Target, an integral membrane protein from Gracilibacillus (possibly just one domain): MQINQFIKQNREDWERLETLITQLQKKKSYAVIEEFQHTYQKVARQLSYSQTYFPNDNVTNYLNEIVAKAHNVLYQSQQSSWKQAYHSFQLNL

Starting antibody Fv, heavy chain (HC) and light chain (LC): VH: EVQLVESGGGLVQPGGSLRLSCAASGFTLSKYEMHWVRQAPGKGLEWVAYILTSYSLTDYADSVKGRFTISADTSKNTAYLQMNSLRAEDTAVYYCARLIDRYPFLDSDPKDYWGQGTLVTVSS VL: DIQMTQSPSSLSASVGDRVTITCRASQDVRLKLAWYQQKPGKAPKLLIYSASNLYSGVPSRFSGSGSGTDFTLTISSLQPEDFATYYCQQDGSETITFGQGTKVEIK

Predicted complex (target, then binder):
């Protein structure tokens, strides 16, 4: 696949992941976490493709940076989600 | 100093063709998204097309798809808008602009530069 | 194309007034929203990009807020040089669209 087609097909996923990173740092919900995980996996596959076919392009550098940032946020969010779910469960009893 | 200078506007009959030029100075045009934006007399702004030459990326507003073609000549640091099958509703001032980059891998320094525009009049 | 609808289409205000202009996108554009000012016979000037970021050299009385589909431009204390037409612009898709504009006139 040519780099311009790769960019056009996938740019919206990259922008959505950036938005979801910001949303998770402010407020956590199951819907946002689920969409984040799905979008993260898509972009991680796109990074793998870009590393293979465009290894020296700025697109690959960008994807590597955003995937790394998303991974760190996801790990922190999962730990916080356990605490929030526990508190929510207690309040509902 | 960054400058964008549009040229090539004028009077043309319906169904005719015209080519607009946007000469850029102060930056390498091919590295950035370059846009055409038009404004009909007394009306609002309408985006027309963009090009990112370094990645061969282009797109067009629905109102001009199939009739207009955006291109660039990197040796002249100039973008072009080839306008075919012109209609009365294409009458506008046409601006060349470098807008805030939409592709996050390009550059983090936000810049917004506009030319002064060139008038295209499509009239019998 | 994503349709952008501004409200109001025009308004009259006095120097020192707080002015609020809204912009609604027909689809989720996340934070990909800019605000422009245009005076007659001049090219547009960027005020706000990415919904809330003040562009370099723009007075701090201008501010932007919102995300998704609903966005607001606020002028905290209107100045004589702020009488102009204001446009919102989305770049959250492959194509760009502008709102129809809001004309701010002196009362």
């Amino acid at each position: 696949m040519q780099i311009n087609q790769f960019i056009k097909q996938n740019r919206e996923d990259w922008e959505r992941l950036e938005t979801l990173i910001t949303q998770l740092q402010k407020k956590k919900s199951y819907a946002v976490i689920e969409e984040f995980q799905h979008t993260y996996q898509k972009v991680a596959r796109q990074l793998s493709y870009s590393q293979t076919y465009f290894p020296n392009d700025n697109v690959t550098n960008y994807l590597n940076e955003i995937v790394a940032k998303a991974h760190n946020v996801l790990y922190q969010s999962q730990q916080s989600s356990w605490k929030q779910a526990y508190h929510s469960f207690q309040l509902n009893l | 100093e960054v400058q964008l200078v549009e040229s090539g506007g004028g009077l043309v009959q319906p169904g005719g063709s015209l080519r607009l030029s946007c000469a850029a100075s102060g930056f390498t045009l091919s590295k950035y998204e370059m846009h055409w934006v038009r404004q009909a007399p007394g009306k609002g702004l309408e985006w027309v097309a963009y090009i990112l030459t370094s990645y061969s990326l282009t797109d067009y507003a629905d109102s001009v798809k199939g009739r207009f073609t955006i291109s660039a000549d990197t040796s002249k640091n100039t973008a072009y808008l080839q306008m075919n099958s012109l209609r009365a509703e294409d009458t506008a001032v046409y601006y060349c602009a470098r807008l805030i980059d939409r592709y996050p891998f390009l550059d983090s320094d936000p810049k917004d530069y506009w030319g002064q525009g060139t008038l295209v009049t499509v009239s019998s | 194309d994503i349709q952008m609808t501004q409200s109001p289409s025009s308004l009259s205000a006095s120097v020192g007034d707080r002015v609020t202009i809204t912009c609604r996108a027909s689809q989720d554009v996340r934070l990909k929203l800019a605000w422009y000012q245009q005076k007659p016979g001049k090219a547009p000037k960027l005020l706000i990009y990415s919904a809330s970021n003040l562009y370099s050299g723009v007075p701090s009385r201008f501010s932007g807020s919102g995300s998704g589909t609903d966005f607001t431009l606020t002028i905290s204390s209107l100045q004589p040089e702020d009488f102009a037409t204001y446009y919102c612009q989305q770049d959250g898709s492959e194509t760009i669209t502008f709102g129809q504009g809001t004309k701010v006139e002196i009362k």

The site comprised a helical stretch of the target from Ile3 to Thr19, plus loop residue Asp57 and helical residues Asn58, Val59 and Tyr62. HC CDR-H2 covered the Ile3 to Lys8 end, CDR-H3 lay across Ile7, Arg11, Trp14 and Tyr62, and the LC faced Arg11, Glu15 and Arg16. Binder residues are marked HC or LC and numbered sequentially along each chain, and unmarked residues are the target's. Every structure here, and every gain, loss or tie, was computed rather than measured. Each mutant was compared with its parent, the best design up to that point.

HC Ser56Asp with LC Arg30Met yielded a binder predicted to grip more firmly than the starting design. In CDR-L1, LC Arg30 had formed a salt bridge with Glu15 but sat near the like-charged Arg16. Methionine lay against both and Thr19, plausibly trading mixed electrostatics for packing. HC Asp56 kept the backbone hydrogen bond to Asn4, while LC Glu94 lost its salt bridge to Arg11. Both substitutions were carried forward.

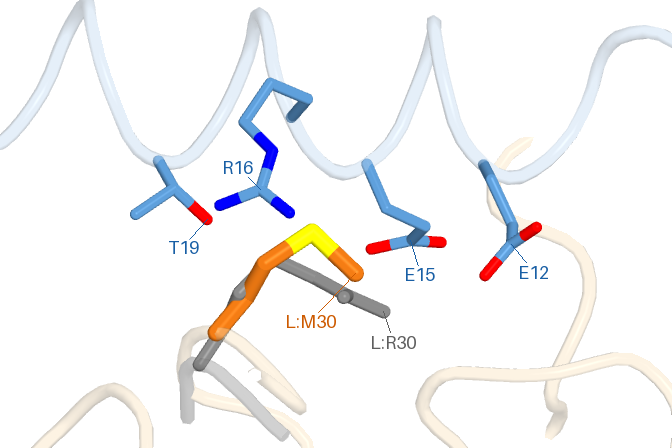
LC Arg30Met beside Glu12, Glu15, Arg16 and Thr19, with the old side chain gray, the new one orange and target residues blue. Each close-up shows one of several predicted models, with close polar atoms joined by dashes; the text counts only contacts that most of the models share.

For HC Tyr103Phe with LC Asp28Phe, the prediction was weaker binding than the parent. HC Phe103 still rested on Ile7 and Arg11. In CDR-L1, however, the parent's salt bridge from LC Asp28 to Arg16 gave way to contact with Thr19, and the bridge from HC Asp59 to Lys8 also went. I suspect the lost charge pairs mattered more than the missing hydroxyl.

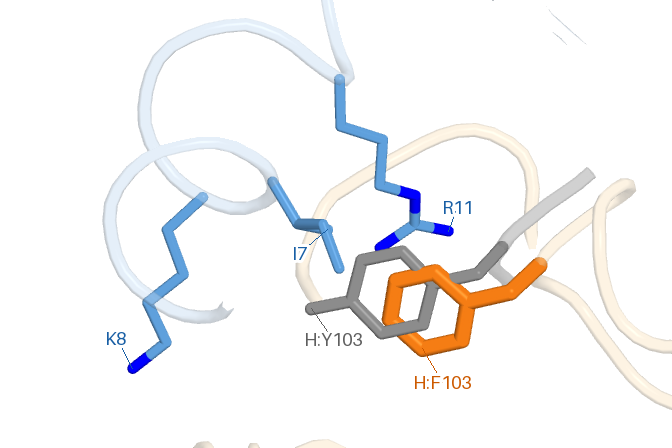
HC Tyr103Phe with Ile7, Lys8 and Arg11.

HC Thr58Val with LC Asp28Ser likely disfavored complex formation. Valine preserved the CDR-H2 backbone hydrogen bond to Lys8, but the short, neutral serine gave up Arg16 and found no other partner. LC Leu31 also slipped off Thr19, so the LC change seemed the likelier cause.

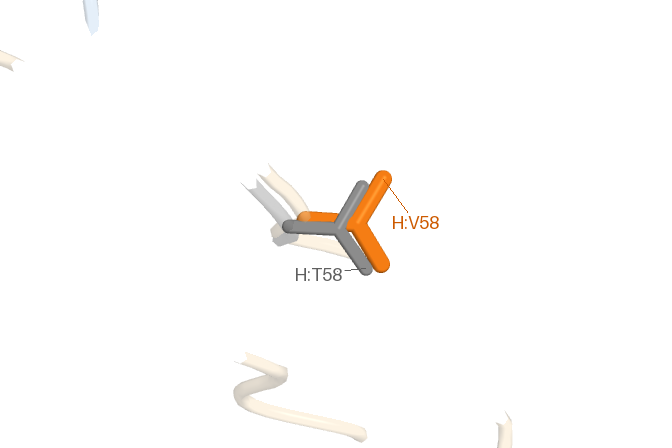
HC Thr58Val, with no target residue close enough to draw.

My guess from the models was that HC Tyr103Val with HC Pro104Thr weakened binding. Valine touched Glu15 instead of Ile7 and Arg11, and threonine lost the proline's contacts with Glu15 and Tyr62. Arg11 picked up HC Glu33, HC Tyr50 and LC Glu94 as polar partners, but these apparently could not make up for the lost CDR-H3 packing and backbone hydrogen bonds elsewhere.

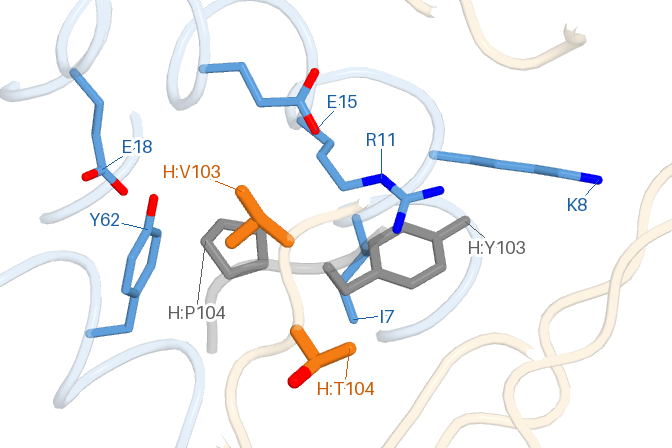
HC Tyr103Val and HC Pro104Thr with Ile7, Lys8, Arg11, Glu15, Glu18 and Tyr62.

Against the target, the HC Tyr103Arg, LC Glu94Thr mutant was predicted to perform worse than the parent. Arginine made no lasting contact, perhaps because a positive charge was a poor substitute for a ring beside Ile7 and Arg11. HC Pro104 also left Tyr62. In CDR-L3, LC Thr94 exchanged contact with Lys8 for a backbone hydrogen bond to Glu12.

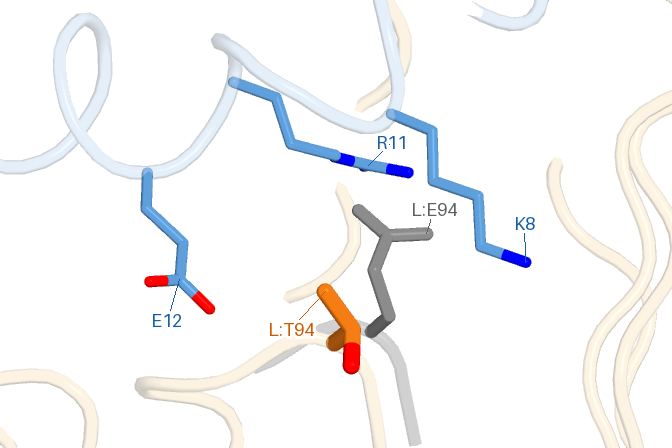
LC Glu94Thr with Lys8, Arg11 and Glu12.

The LC Asp28Asn, LC Glu94Phe form was modelled as gripping far less tightly. Asparagine, similar in size to aspartate but uncharged, failed to hold Arg16. Phenylalanine still touched Lys8, but the HC Asp59 salt bridge to that lysine disappeared, as did the HC Arg102 backbone hydrogen bond to Arg11. Removing two acids facing basic residues may have compounded the cost.

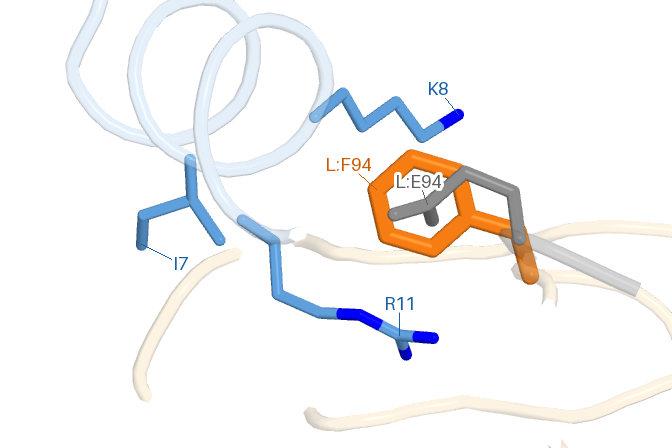
LC Glu94Phe with Ile7, Lys8 and Arg11.

HC Pro104Phe with LC Glu94Tyr gave a binder expected to hold less firmly than the parent. Phenylalanine kept Glu15 and Tyr62 and added Glu18, while tyrosine stayed against Lys8 and hydrogen bonded to the backbone of Lys8 and Gln9. LC Lys32 lost its salt bridge to Glu15, but otherwise the contacts did little to explain the drop.

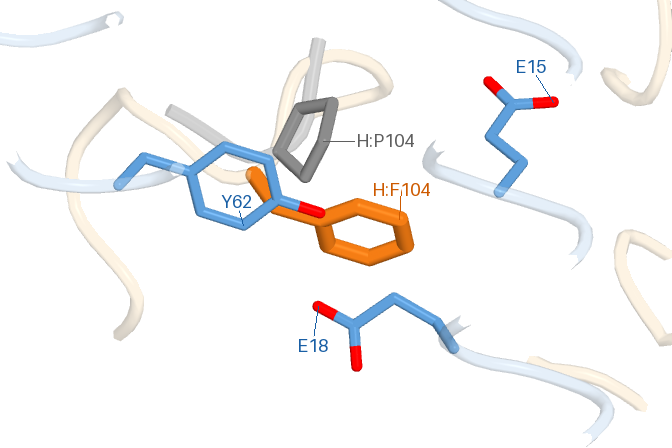
HC Pro104Phe with Glu15, Glu18 and Tyr62.

For HC Phe105Tyr with LC Asp28Tyr, the computed call was much weaker binding. The mutant could not be placed reliably on the target. In the parent, HC Phe105 sat among Ile7, Trp14, Val59 and Tyr62, a hydrophobic patch where an added hydroxyl might be hard to accommodate. The acid that paired with Arg16 was gone too, so the causes could not be separated.

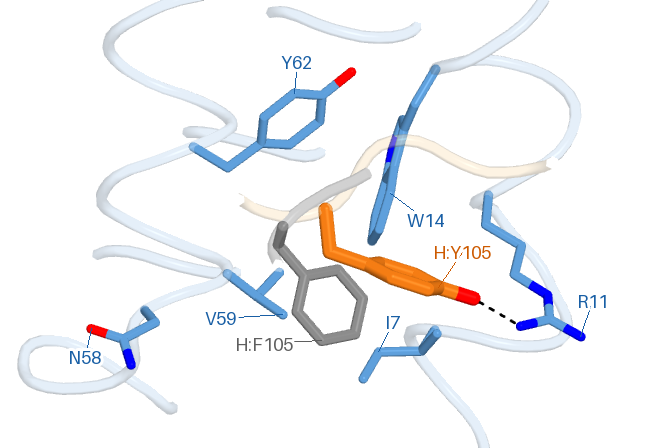
HC Phe105Tyr with Ile7, Arg11, Trp14, Asn58, Val59 and Tyr62.

HC Pro104Phe with LC Leu31Asp was predicted to strongly disfavor complex formation. No dependable binding arrangement emerged. The same phenylalanine had been accommodated alongside LC Tyr94, which cast some suspicion on the aspartate, a charge replacing the leucine that had rested against Thr19.

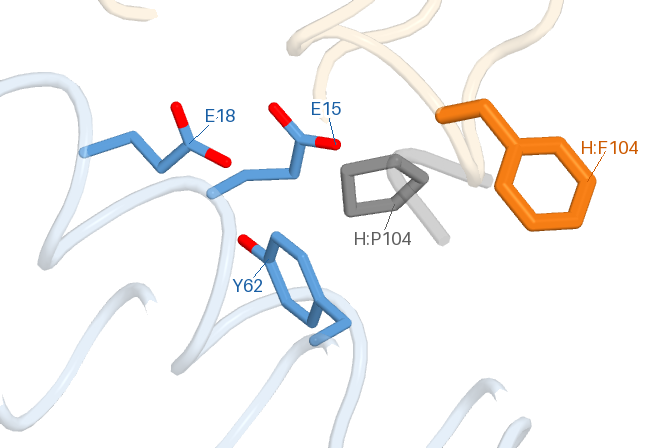
HC Pro104Phe, laid onto the parent's pose, with Glu15, Glu18 and Tyr62.

By the models, HC Tyr103Ile with HC Phe105Thr weakened binding greatly. Isoleucine only grazed Ile7 and Arg11, and threonine kept just a marginal contact with Tyr62. Arg11 again acquired HC Glu33, HC Tyr50 and LC Glu94 as partners. Smaller, branched side chains apparently could not cover the surface the two rings had.

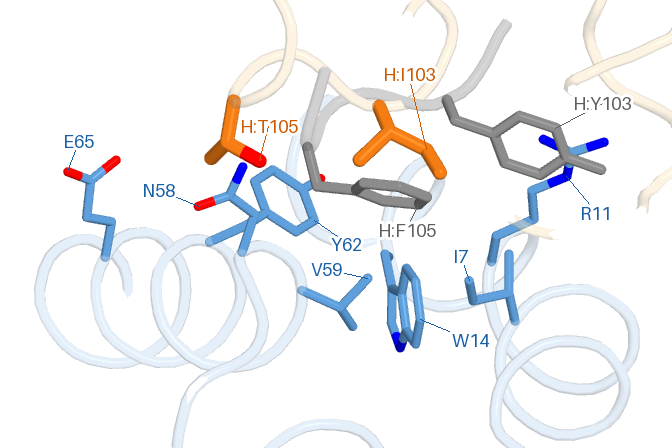
HC Phe105Thr and HC Tyr103Ile with Ile7, Arg11, Trp14, Asn58, Val59, Tyr62 and Glu65.

The HC Tyr55Ile, LC Glu94Thr mutant performed far worse than the parent in the predictions. Its position on the target was too uncertain to interpret. In CDR-H2, HC Tyr55 had lain against Ile3, Ile7, Asp57 and Val59 while hydrogen bonding to Asp57, a dual role isoleucine cannot fill. LC Thr94 had appeared earlier in a milder loss, making the tyrosine the main suspect.

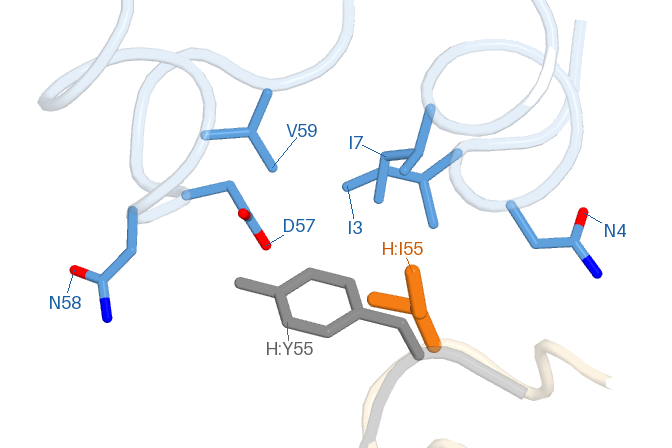
HC Tyr55Ile, laid onto the parent's pose, with Ile3, Asn4, Ile7, Asp57, Asn58 and Val59.

The HC Thr58Ile, HC Asp107Pro form was predicted to grip more tightly. Isoleucine kept the backbone hydrogen bond to Lys8, and neither residue at HC 107 engaged the target. A salt bridge appeared between LC Asp91 and Arg11. Proline may have steadied CDR-H3, but the contacts did not show which substitution helped. Both went into the new parent.

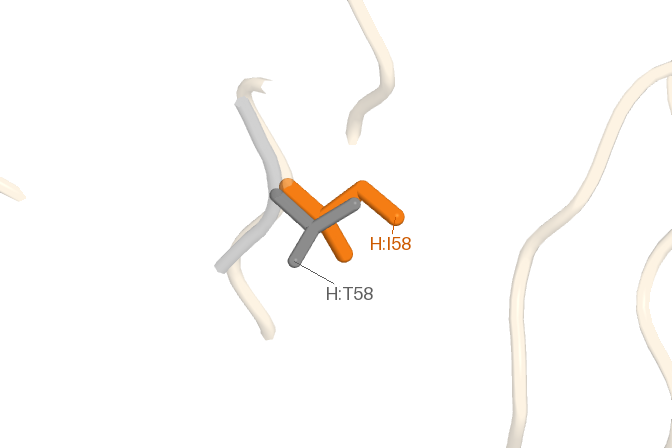
HC Thr58Ile, with no target residue near enough to be shown.

HC Tyr50Leu with LC Ser93Asn yielded a binder predicted to grip less firmly. Leucine lost the tyrosine's faint contact with Lys8, and asparagine retained the serine's backbone hydrogen bond to Arg11. The larger changes were indirect: LC Asp91 lost its salt bridge and backbone hydrogen bond to Arg11, and LC Met30 left Thr19. The replaced residues may have helped position their neighbors.

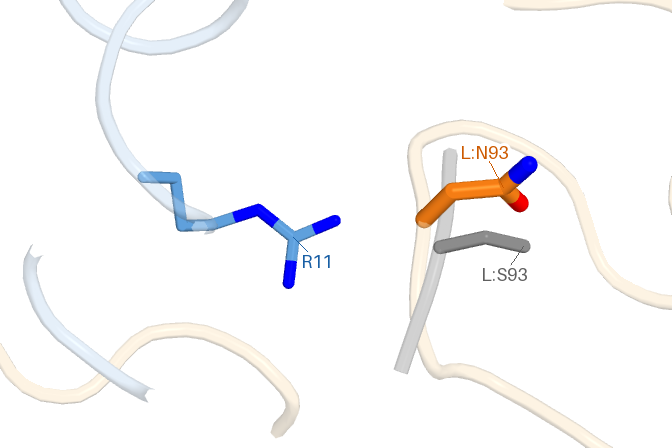
LC Ser93Asn with Arg11.

For LC Lys32Arg with LC Gly92Leu, the computed call was improved binding. In CDR-L3, glycine had only brushed Arg11 and Glu12, whereas leucine lay against Glu12 and Glu15 and made a backbone hydrogen bond to Arg11. It plausibly filled space along the glutamates' aliphatic stems. LC Arg32 kept touching Glu15, without the lysine's salt bridge or its closeness to the like-charged Arg11. LC Glu94 regained its bridge to Arg11 and HC Phe105 reached Asn58, although HC Arg102 and LC Asp91 lost backbone hydrogen bonds to Arg11. This mutant became the parent.

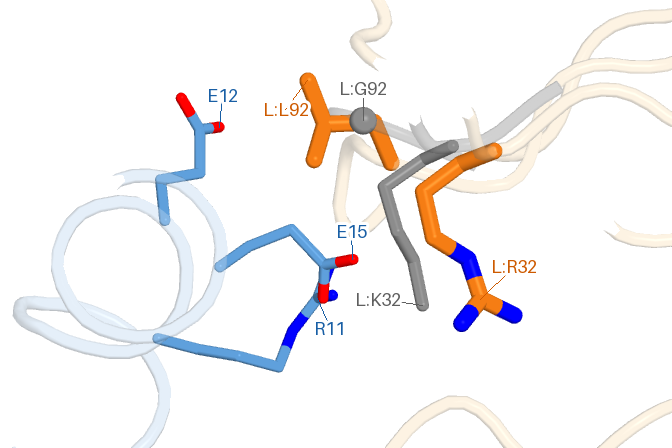
LC Gly92Leu and LC Lys32Arg with Arg11, Glu12 and Glu15.

HC Asp101Thr with HC Ser108Asp likely left complex formation about the same. Neither CDR-H3 position engaged the target before or after, which fit the tie, although HC Phe105 lost contact with Tyr62. The parent was retained.

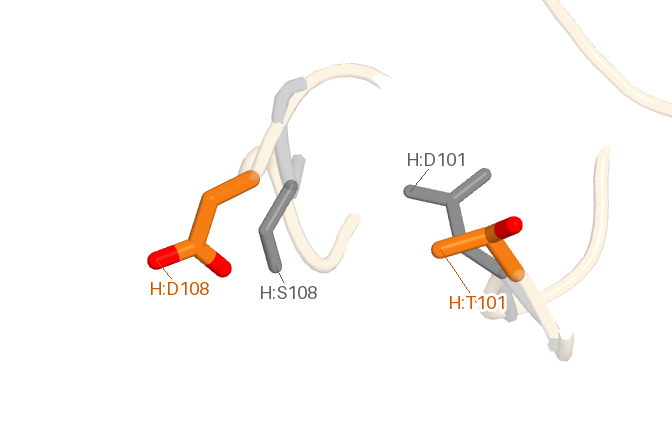
HC Asp101Thr and HC Ser108Asp, with no target residue within drawing range.

My reading of the models was that LC Asp28Trp with LC Ser93Glu weakened binding. Tryptophan surrendered the Arg16 salt bridge and made no stable contact in return. Glutamate gained a backbone hydrogen bond to Arg11, which serine now only skimmed, but it also put a negative charge near Glu12. Either electrostatic change could have been costly.

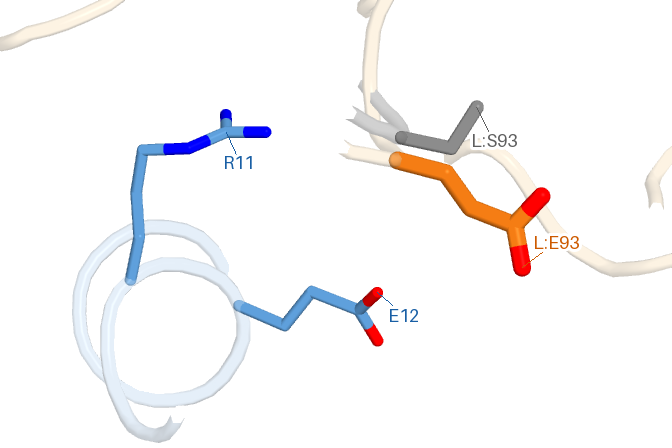
LC Ser93Glu with Arg11 and Glu12.

The HC Phe105Gln, LC Arg32Lys mutant was predicted to perform far worse than the parent. Polar glutamine lost the ring's hold on Ile7, Trp14, Asn58, Val59 and Tyr62, and HC Tyr55 came away from Val59. Lysine restored the Glu15 salt bridge and HC Leu106 reached Tyr62, but these seemed poor compensation for vacating the hydrophobic patch.

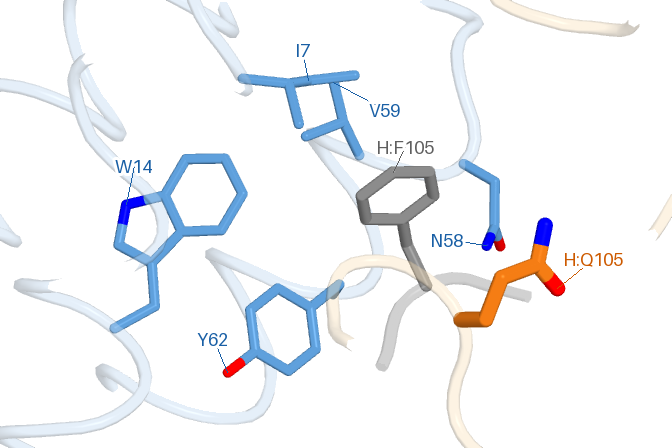
HC Phe105Gln with Ile7, Trp14, Asn58, Val59 and Tyr62.

The HC Tyr55Ser, HC Arg102Leu form was expected to grip far less tightly. No trustworthy complex was obtained. Leucine removed a positive charge that had sat near Arg11, which might look helpful, but serine was probably too short to span Ile3, Ile7 and Val59 or reach Asp57. The result echoed the isoleucine mutant at HC 55.

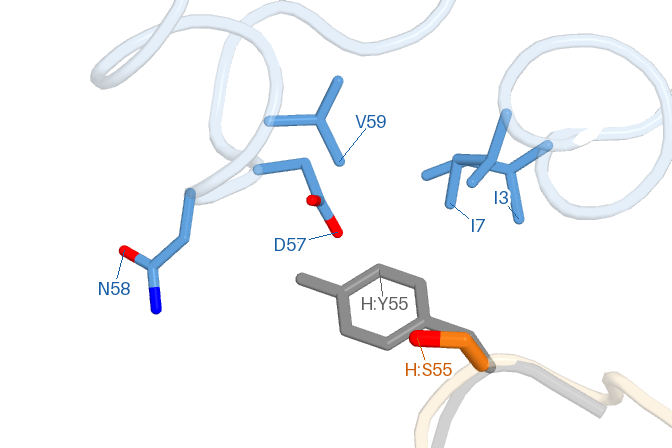
HC Tyr55Ser, laid onto the parent's pose, with Ile3, Ile7, Asp57, Asn58 and Val59.

The best design overall carried HC Ser56Asp, Thr58Ile and Asp107Pro, and LC Arg30Met, Lys32Arg and Gly92Leu. It was predicted to bind far better than the start, with a confidently modelled interface.

Its sequence: VH: EVQLVESGGGLVQPGGSLRLSCAASGFTLSKYEMHWVRQAPGKGLEWVAYILTSYDLIDYADSVKGRFTISADTSKNTAYLQMNSLRAEDTAVYYCARLIDRYPFLPSDPKDYWGQGTLVTVSS VL: DIQMTQSPSSLSASVGDRVTITCRASQDVMLRLAWYQQKPGKAPKLLIYSASNLYSGVPSRFSGSGSGTDFTLTISSLQPEDFATYYCQQDLSETITFGQGTKVEIK

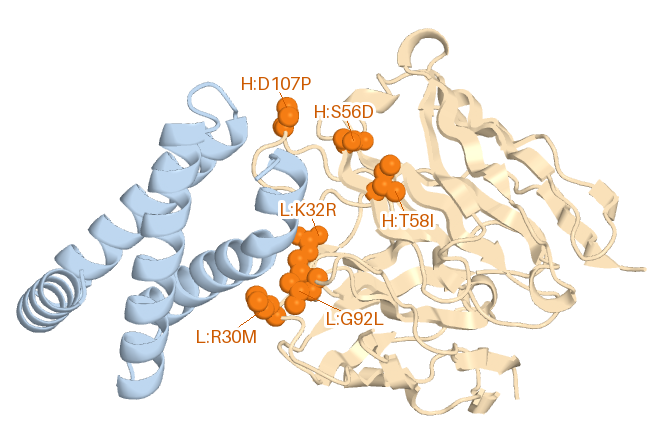
The whole final complex, with the target pale blue, the binder pale orange and side chains that differ from the start as orange spheres.

Substitutions always came in pairs, so preferences at single positions are inferences. The predictions favored an aromatic core over the target's hydrophobic patch: tyrosine at HC 55 to cover Ile3, Ile7 and Val59 and hydrogen bond to Asp57, tyrosine at HC 103 against Ile7 and Arg11, and phenylalanine at HC 105 among Ile7, Trp14, Val59 and Tyr62. Proline at HC 104 and leucine at HC 57 completed that surface, with backbone hydrogen bonds from HC 56 and HC 58 to Asn4 and Lys8.

Around the core, they favored acids facing the target's basic residues: LC Asp28 at Arg16, HC Asp59 at Lys8, and LC Glu94 at Lys8 and Arg11. Along Glu12, Glu15 and Arg16, they favored nonpolar bulk from LC Met30 and LC Leu92, with LC Arg32 alongside, even without salt bridges to Glu15. They argued against shrinking the core aromatics or making them more polar, replacing HC Pro104, neutralizing LC 28 or LC 94, and adding acids at LC 31 or LC 93. Extra polar contacts to Arg11 never rescued a mutant that had lost its aromatic packing.